# Reading the interface of a minibinder against glycerol-3-phosphate cytidylyltransferase

The starting design was an 81-residue helical minibinder that sat with its first two helices against a helix and the neighbouring loops of its target, glycerol-3-phosphate cytidylyltransferase. All the structures and binding outcomes here were computed, and none was measured in an experiment.

Target sequence: MKKVITYGTFDLFHYGHMKLLERAKNLGDYLIVGLSTDEFNLQKQKKSHHSYEHRKFILETIDLVNEVIPEKNWEQKISDIQKHDIDTFVIGDDWKGKFDFLKEYCEVIYLPRTDGISTTQIKKDMASL

Starting binder sequence: MRQLMRKIKREFDRQPLDSYSSVKTNADAIVQALYIHGGNKDNLQELLDYLLKMVKKKTGGDPKLIEQAKQIAAEKLANWQ

From binder helix 1, Ile8, Glu11 and Phe12 gathered around the target's Phe57, with Glu11 also lying near target Glu60. On the same helix, Leu4 rested on target Thr61 and Lys7 formed a salt bridge with target Asp63.

From binder helix 2, Thr25 lay against target Glu53 and His54, and Ala29 against His54 and Phe57. Binder Gln32 hydrogen-bonded to target His54 and touched Ile58, binder Ile36 met target Phe13 and Ile58, and binder His37 hydrogen-bonded to the backbone and side chain of target Thr61.

Each step mutated the best design so far, called the template, and was judged against it.

## Step 1: L4S

Under L4S, the predicted affinity of the binder moved downward. Leu4 in helix 1 had leaned on target Thr61, and with serine there the binder could not be placed reliably. Serine is short and polar, so it probably failed to replace the nonpolar cover that leucine gave the threonine. The template kept Leu4.

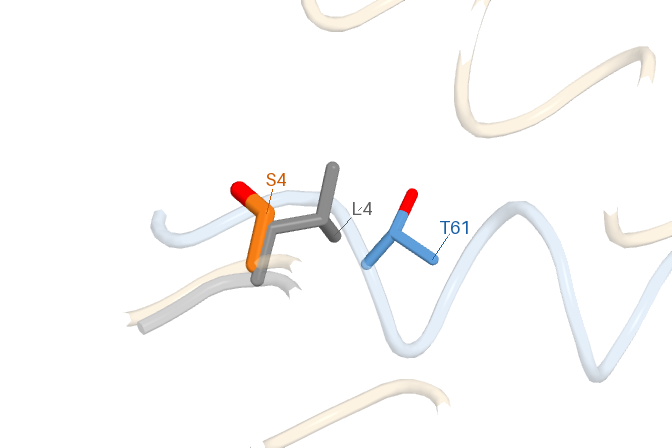
L4S beside target Thr61, with the variant laid onto the template's pose, the old side chain in gray, the new one in orange and the target residue in blue. Only one of the repeated predictions is pictured each time, with dashes for its possible hydrogen bonds; the description keeps to bonds found in a majority of the models.

## Step 2: I8L

Versus the template, the I8L variant was predicted to be the weaker binder. Ile8 in helix 1 had packed against target Phe57, whereas the leucine variant had no dependable binding pose. The two side chains match in size and are both hydrophobic, which suggests that shape mattered, since isoleucine branches closer to the backbone. Ile8 stayed.

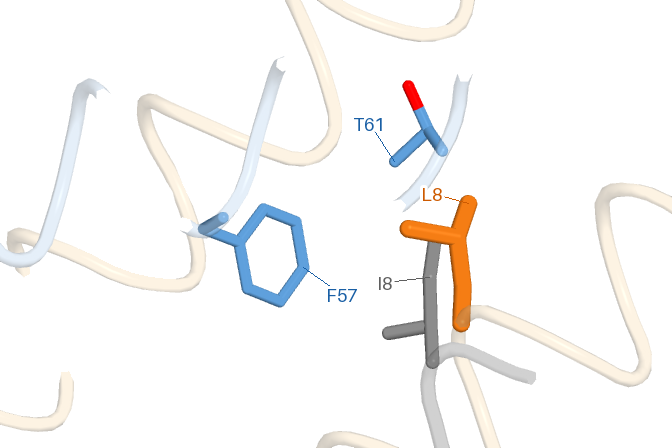
I8L with target Phe57 and Thr61.

## Step 3: G61D

Of the template and the G61D variant, neither was predicted to bind better. Binder position 61 lay in a loop and made no lasting contact with the target as either glycine or aspartate. The added charge presumably sat too far from the interface to matter, and the mutation was not carried forward.

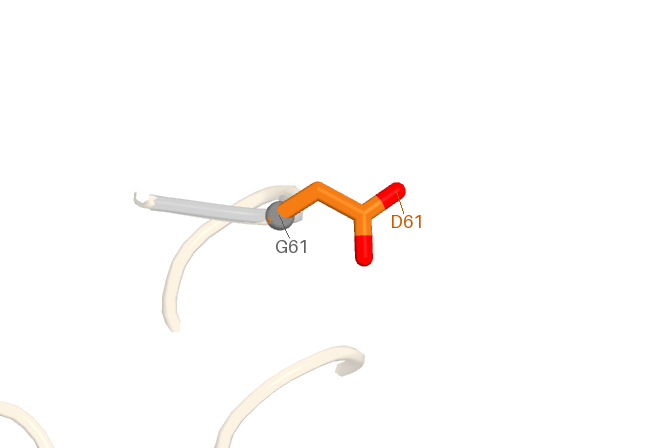
G61D, with no target residue near enough to be drawn.

## Step 4: F12E

With F12E, the computed affinity fell. Phe12 in helix 1 had been part of the hydrophobic group around target Phe57, and the glutamate variant gave no trustworthy complex. A carboxylate is costly to take out of water and offers little to the face of an aromatic ring, which is a likely reason for the loss. The template was unchanged.

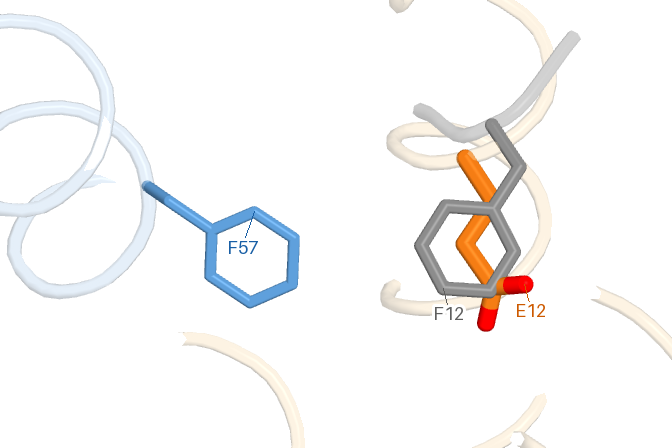
F12E next to target Phe57, with the variant superimposed on the template's pose.

## Step 5: T25Y

Compared with the template, T25Y was expected to bind more weakly. Thr25 in helix 2 had fitted against target Glu53 and His54, but with tyrosine the binder's position became uncertain. A plausible reading is that a large ring could not be housed where a compact threonine approached the target helix. Thr25 was retained.

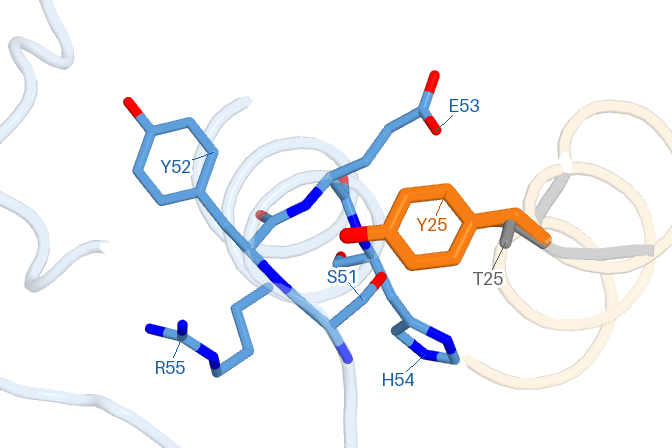
T25Y overlaid on the template's pose, with the target stretch from Ser51 to Arg55, including Glu53 and His54.

## Step 6: Q32V

Between the template and the Q32V variant, the better predicted binder was the template. Gln32 in helix 2 had hydrogen-bonded to target His54 while lying against Ile58, and no convincing pose emerged for valine. Its side chain is shorter, cannot hydrogen-bond and is less comfortable in a helix, and any of these could have contributed. Gln32 remained.

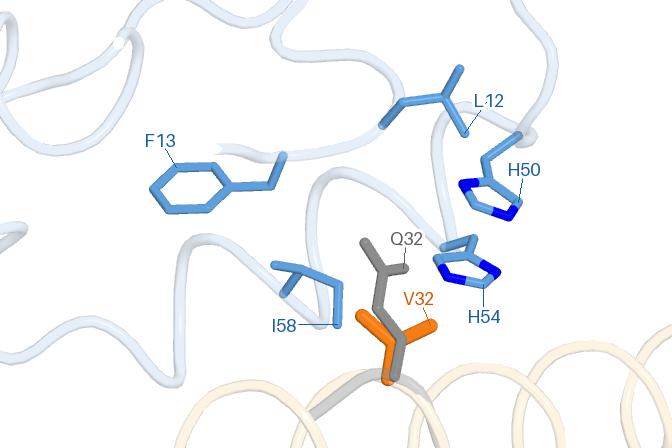
Q32V placed on the template's pose, near target Leu12, Phe13, His50, His54 and Ile58.

## Step 7: F12I

Under F12I, the modelled affinity moved upward. Isoleucine at this helix 1 position packed against target Phe57 as phenylalanine had, and the neighbouring binder Glu11 now also rested against target Glu60. Taken with the glutamate result in step 4, this suggests that position 12 needed a hydrophobic side chain, and that a compact aliphatic one fitted beside the target's ring better than another ring did. The F12I variant became the template.

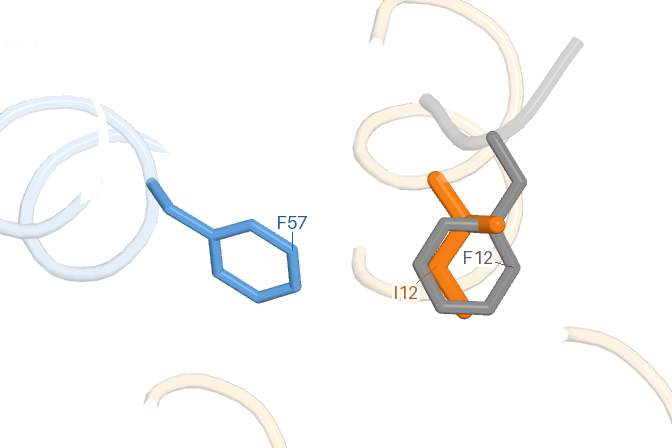
F12I beside target Phe57.

## Step 8: Y35H

Versus the template, the Y35H variant was predicted to be a far stronger binder. Neither tyrosine nor histidine at this helix 2 position held a steady contact with the target, so the contacts did not explain the gain. An indirect effect on the binder's own fold is possible, but that is only a guess. Y35H was carried forward, making the template F12I+Y35H.

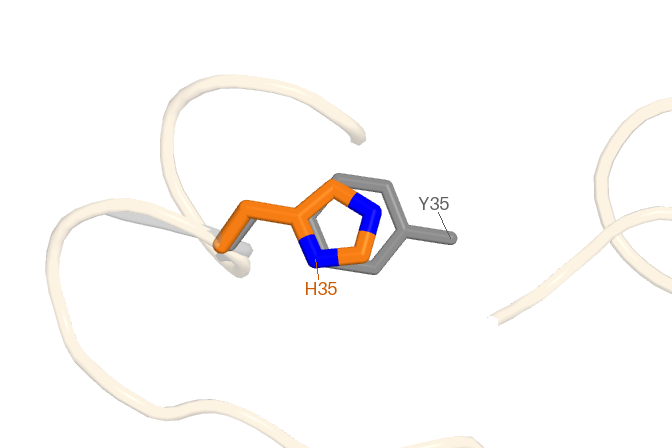
Y35H, with no target residue within drawing distance.

## Step 9: A29Y

Of the template and the A29Y variant, the template was by far the better binder in the prediction. Ala29 in helix 2 had tucked its methyl group against target His54 and Phe57, and the tyrosine variant could not be seated with any confidence. Alanine lets helices approach each other closely, so a bulky ring here probably held them apart. Ala29 stayed.

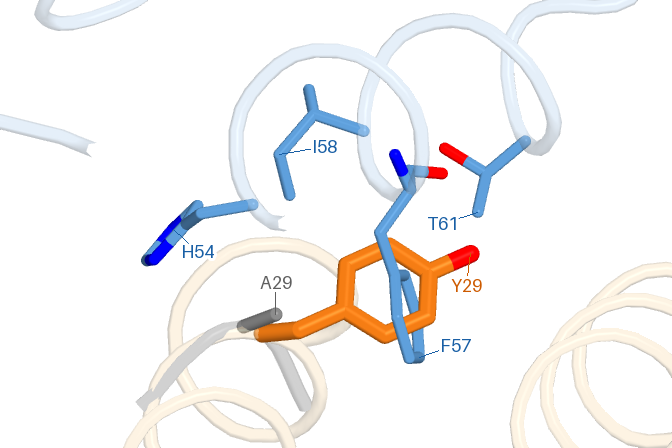
A29Y laid onto the template's pose, among target His54, Phe57, Ile58 and Thr61.

## Step 10: I12V

With I12V, the predicted affinity stayed about where it was. Valine kept the contact that Ile12 had made from helix 1 to target Phe57. Both residues are hydrophobic and branch at the beta carbon, so isoleucine's extra carbon apparently added little here. The template kept Ile12.

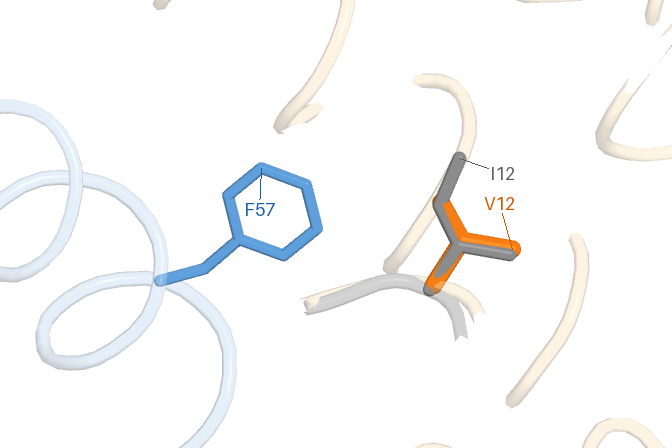
I12V alongside target Phe57.

## Step 11: D28I

Against the template, D28I was computed to be a much weaker binder. Asp28 in helix 2 had only grazed target His54, yet the isoleucine variant had no reliable pose. So light a contact does not account for so large a loss. The position may favor a small polar or acidic group near the histidine, although a single substitution cannot establish that. Asp28 was retained.

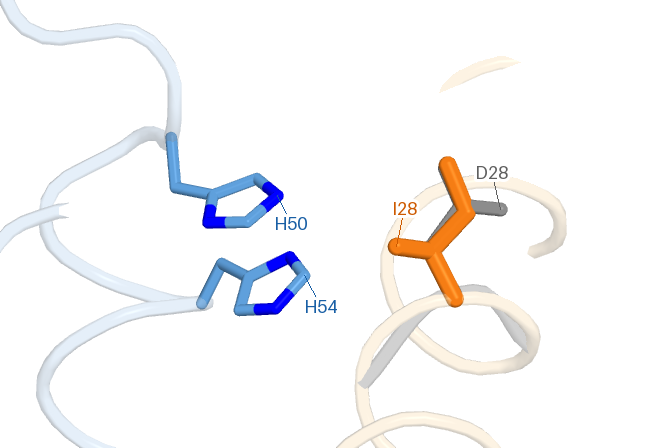
D28I superimposed on the template's pose, with target His50 and His54.

## Step 12: E11I

Between the template and the E11I variant, the better predicted binder was the variant, by a wide margin. Glu11 in helix 1 had packed against target Phe57 and Glu60, which put its negative charge close to that of Glu60. Isoleucine touched the same residues without the charge. Elsewhere, binder Arg14 gained a salt bridge with target Glu60, binder Lys7 came against target Thr61, and binder Asn26 came against target Phe57.

The mutation probably relieved repulsion, gave the target's ring a more hydrophobic neighbour and left Glu60 freer to pair with arginine, though these effects could not be separated. The template became E11I+F12I+Y35H.

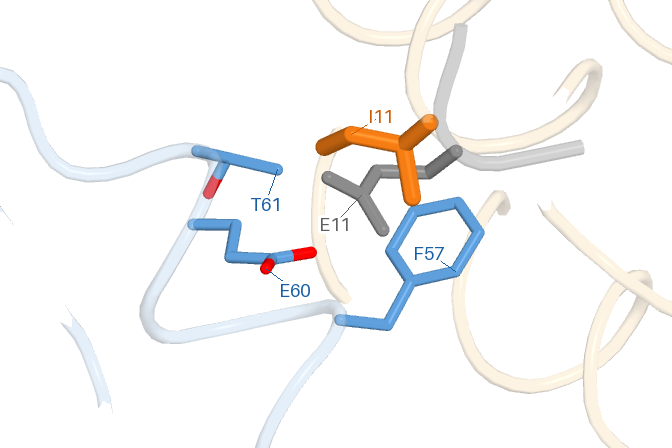
E11I with target Phe57, Glu60 and Thr61.

## Step 13: S21E

Under S21E, the expected affinity was essentially unchanged. Position 21 belonged to binder helix 2, but neither serine nor glutamate engaged the target in a sustained way. The new charge could presumably stay in water, and the template kept its serine.

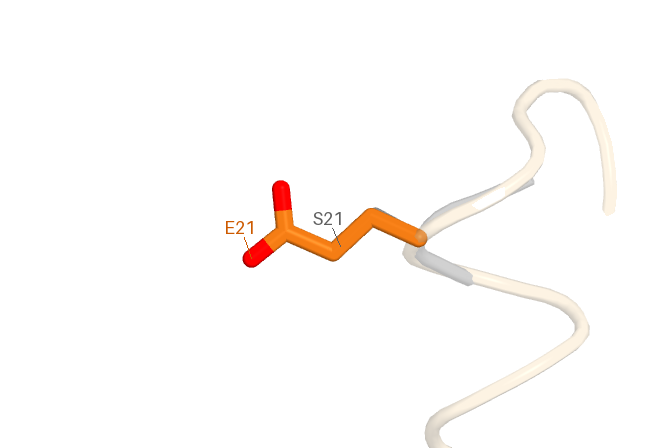
S21E, with no target residue close enough to show.

## Step 14: A29L

Relative to the template, A29L was predicted to bind far more weakly. In place of alanine's close fit against target His54 and Phe57, there was no well-defined arrangement of the two proteins. An aliphatic residue had now fared like the aromatic one in step 9, which points to size as the problem at this helix 2 position. Ala29 stayed again.

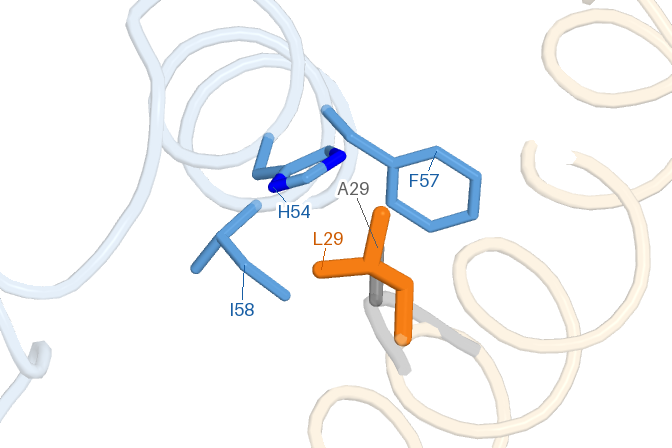
A29L with target His54, Phe57 and Ile58.

## Step 15: T59S

Of the template and the T59S variant, neither came out ahead in predicted binding. Thr59 lay in binder helix 3 and had no persistent contact with the target, and the same held for serine. Losing a methyl group outside the interface seemed to matter little, and the mutation was not kept.

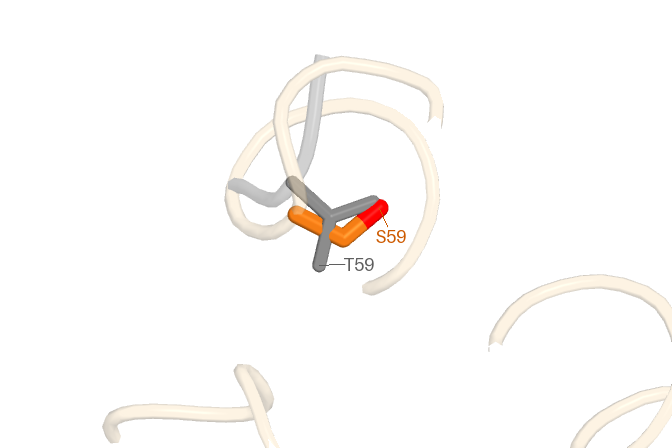
T59S, with no target residue near enough to appear.

## Step 16: I8W

With I8W, the modelled affinity dropped sharply. In this template, Ile8 of helix 1 packed against both target Phe57 and Thr61. Tryptophan still touched Thr61 but lost Phe57, and the binder shifted on the target. The indole was probably too large for the space, and together with I8L this suggests a site sensitive to both bulk and shape. Ile8 remained.

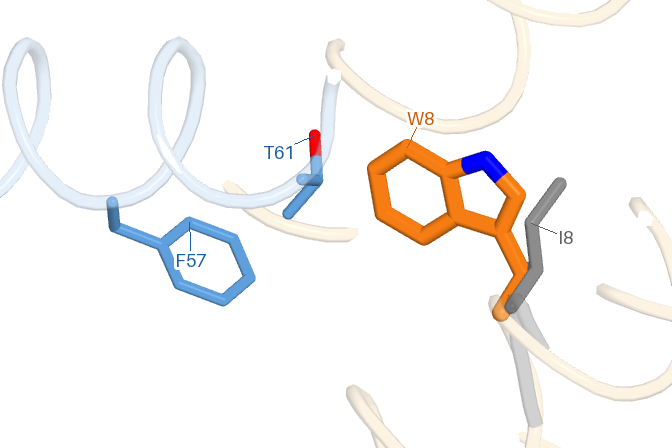
I8W near target Phe57 and Thr61, with the old binder laid onto the new pose.

## Step 17: I36F

Versus the template, the I36F variant was predicted to be about as good a binder. Ile36 in helix 2 had rested on target Phe13 and Ile58. Phenylalanine kept Phe13, gave up Ile58 and reached target His14, Tyr15 and Ile62, while binder His37 lost its hydrogen bond to the backbone of target Thr61. The new packing and the lost interactions may have cancelled out. The template kept Ile36.

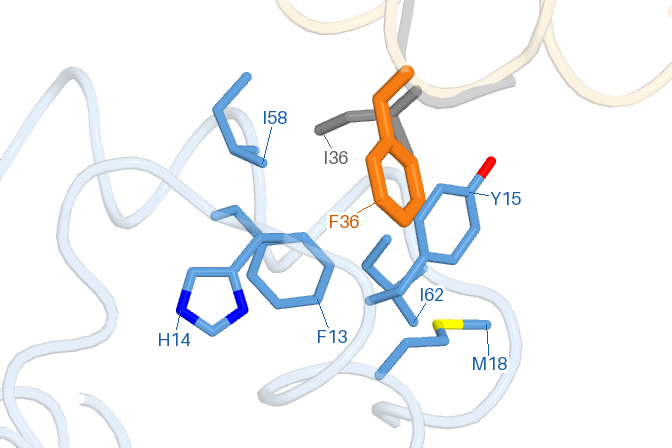
I36F among target Phe13, His14, Tyr15, Met18, Ile58 and Ile62.

## Step 18: I36M

Between the template and the I36M variant, the prediction favored neither. Methionine preserved isoleucine's contacts with target Phe13 and Ile58 and added Ile62, but binder His37 again lost its hydrogen bond to the backbone of target Thr61. As with phenylalanine, a longer side chain at position 36 appeared to gain reach at its neighbour's expense. The mutation was not carried forward.

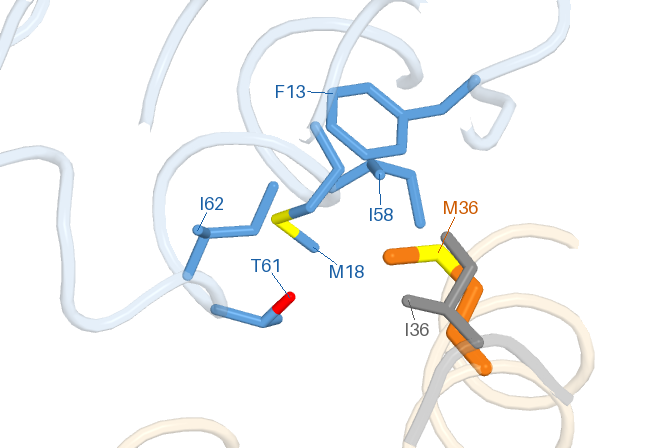
I36M among target Phe13, Met18, Ile58, Thr61 and Ile62.

## The final design and what the target wants

The best design was E11I+F12I+Y35H, which was predicted to bind far better than the start and had a confidently modelled interface.

Final binder sequence: MRQLMRKIKRIIDRQPLDSYSSVKTNADAIVQALHIHGGNKDNLQELLDYLLKMVKKKTGGDPKLIEQAKQIAAEKLANWQ

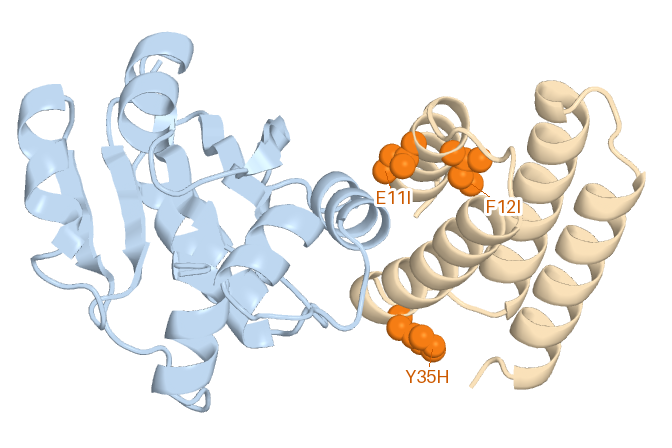
The whole final complex, with the target in pale blue, the binder in pale orange and the side chains of E11I+F12I+Y35H as orange spheres.

The predictions favored a binder that surrounded target Phe57 with compact, branched hydrophobic side chains at positions 8, 11 and 12. Position 8 preferred isoleucine to both leucine and tryptophan, while position 12 did about equally well with isoleucine or valine. Beside this patch, the target's acidic Glu60 and Asp63 paired with binder Arg14 and Lys7. Leucine was also preferred to serine at binder position 4 in the starting design, although it was not among the final contacts.

Along helix 2, the favored residues were small where the binder came closest, with Thr25 against target Glu53 and His54, and Ala29 against His54 and Phe57. Binder Asn26, Gln32 and His37 supplied hydrogen bonds to target Glu53, His54 and Thr61, respectively, though only Gln32 was tested by mutation. Binder position 36 accepted isoleucine, phenylalanine or methionine against target Phe13. Binder His35 and Asp28 were strongly favored over the alternatives tried, for reasons the contacts left open.

On these predictions, the things to avoid in the binder are negative charge at 11 or 12, added bulk at 8, 25 or 29, and branched hydrophobic residues in place of Asp28 or Gln32.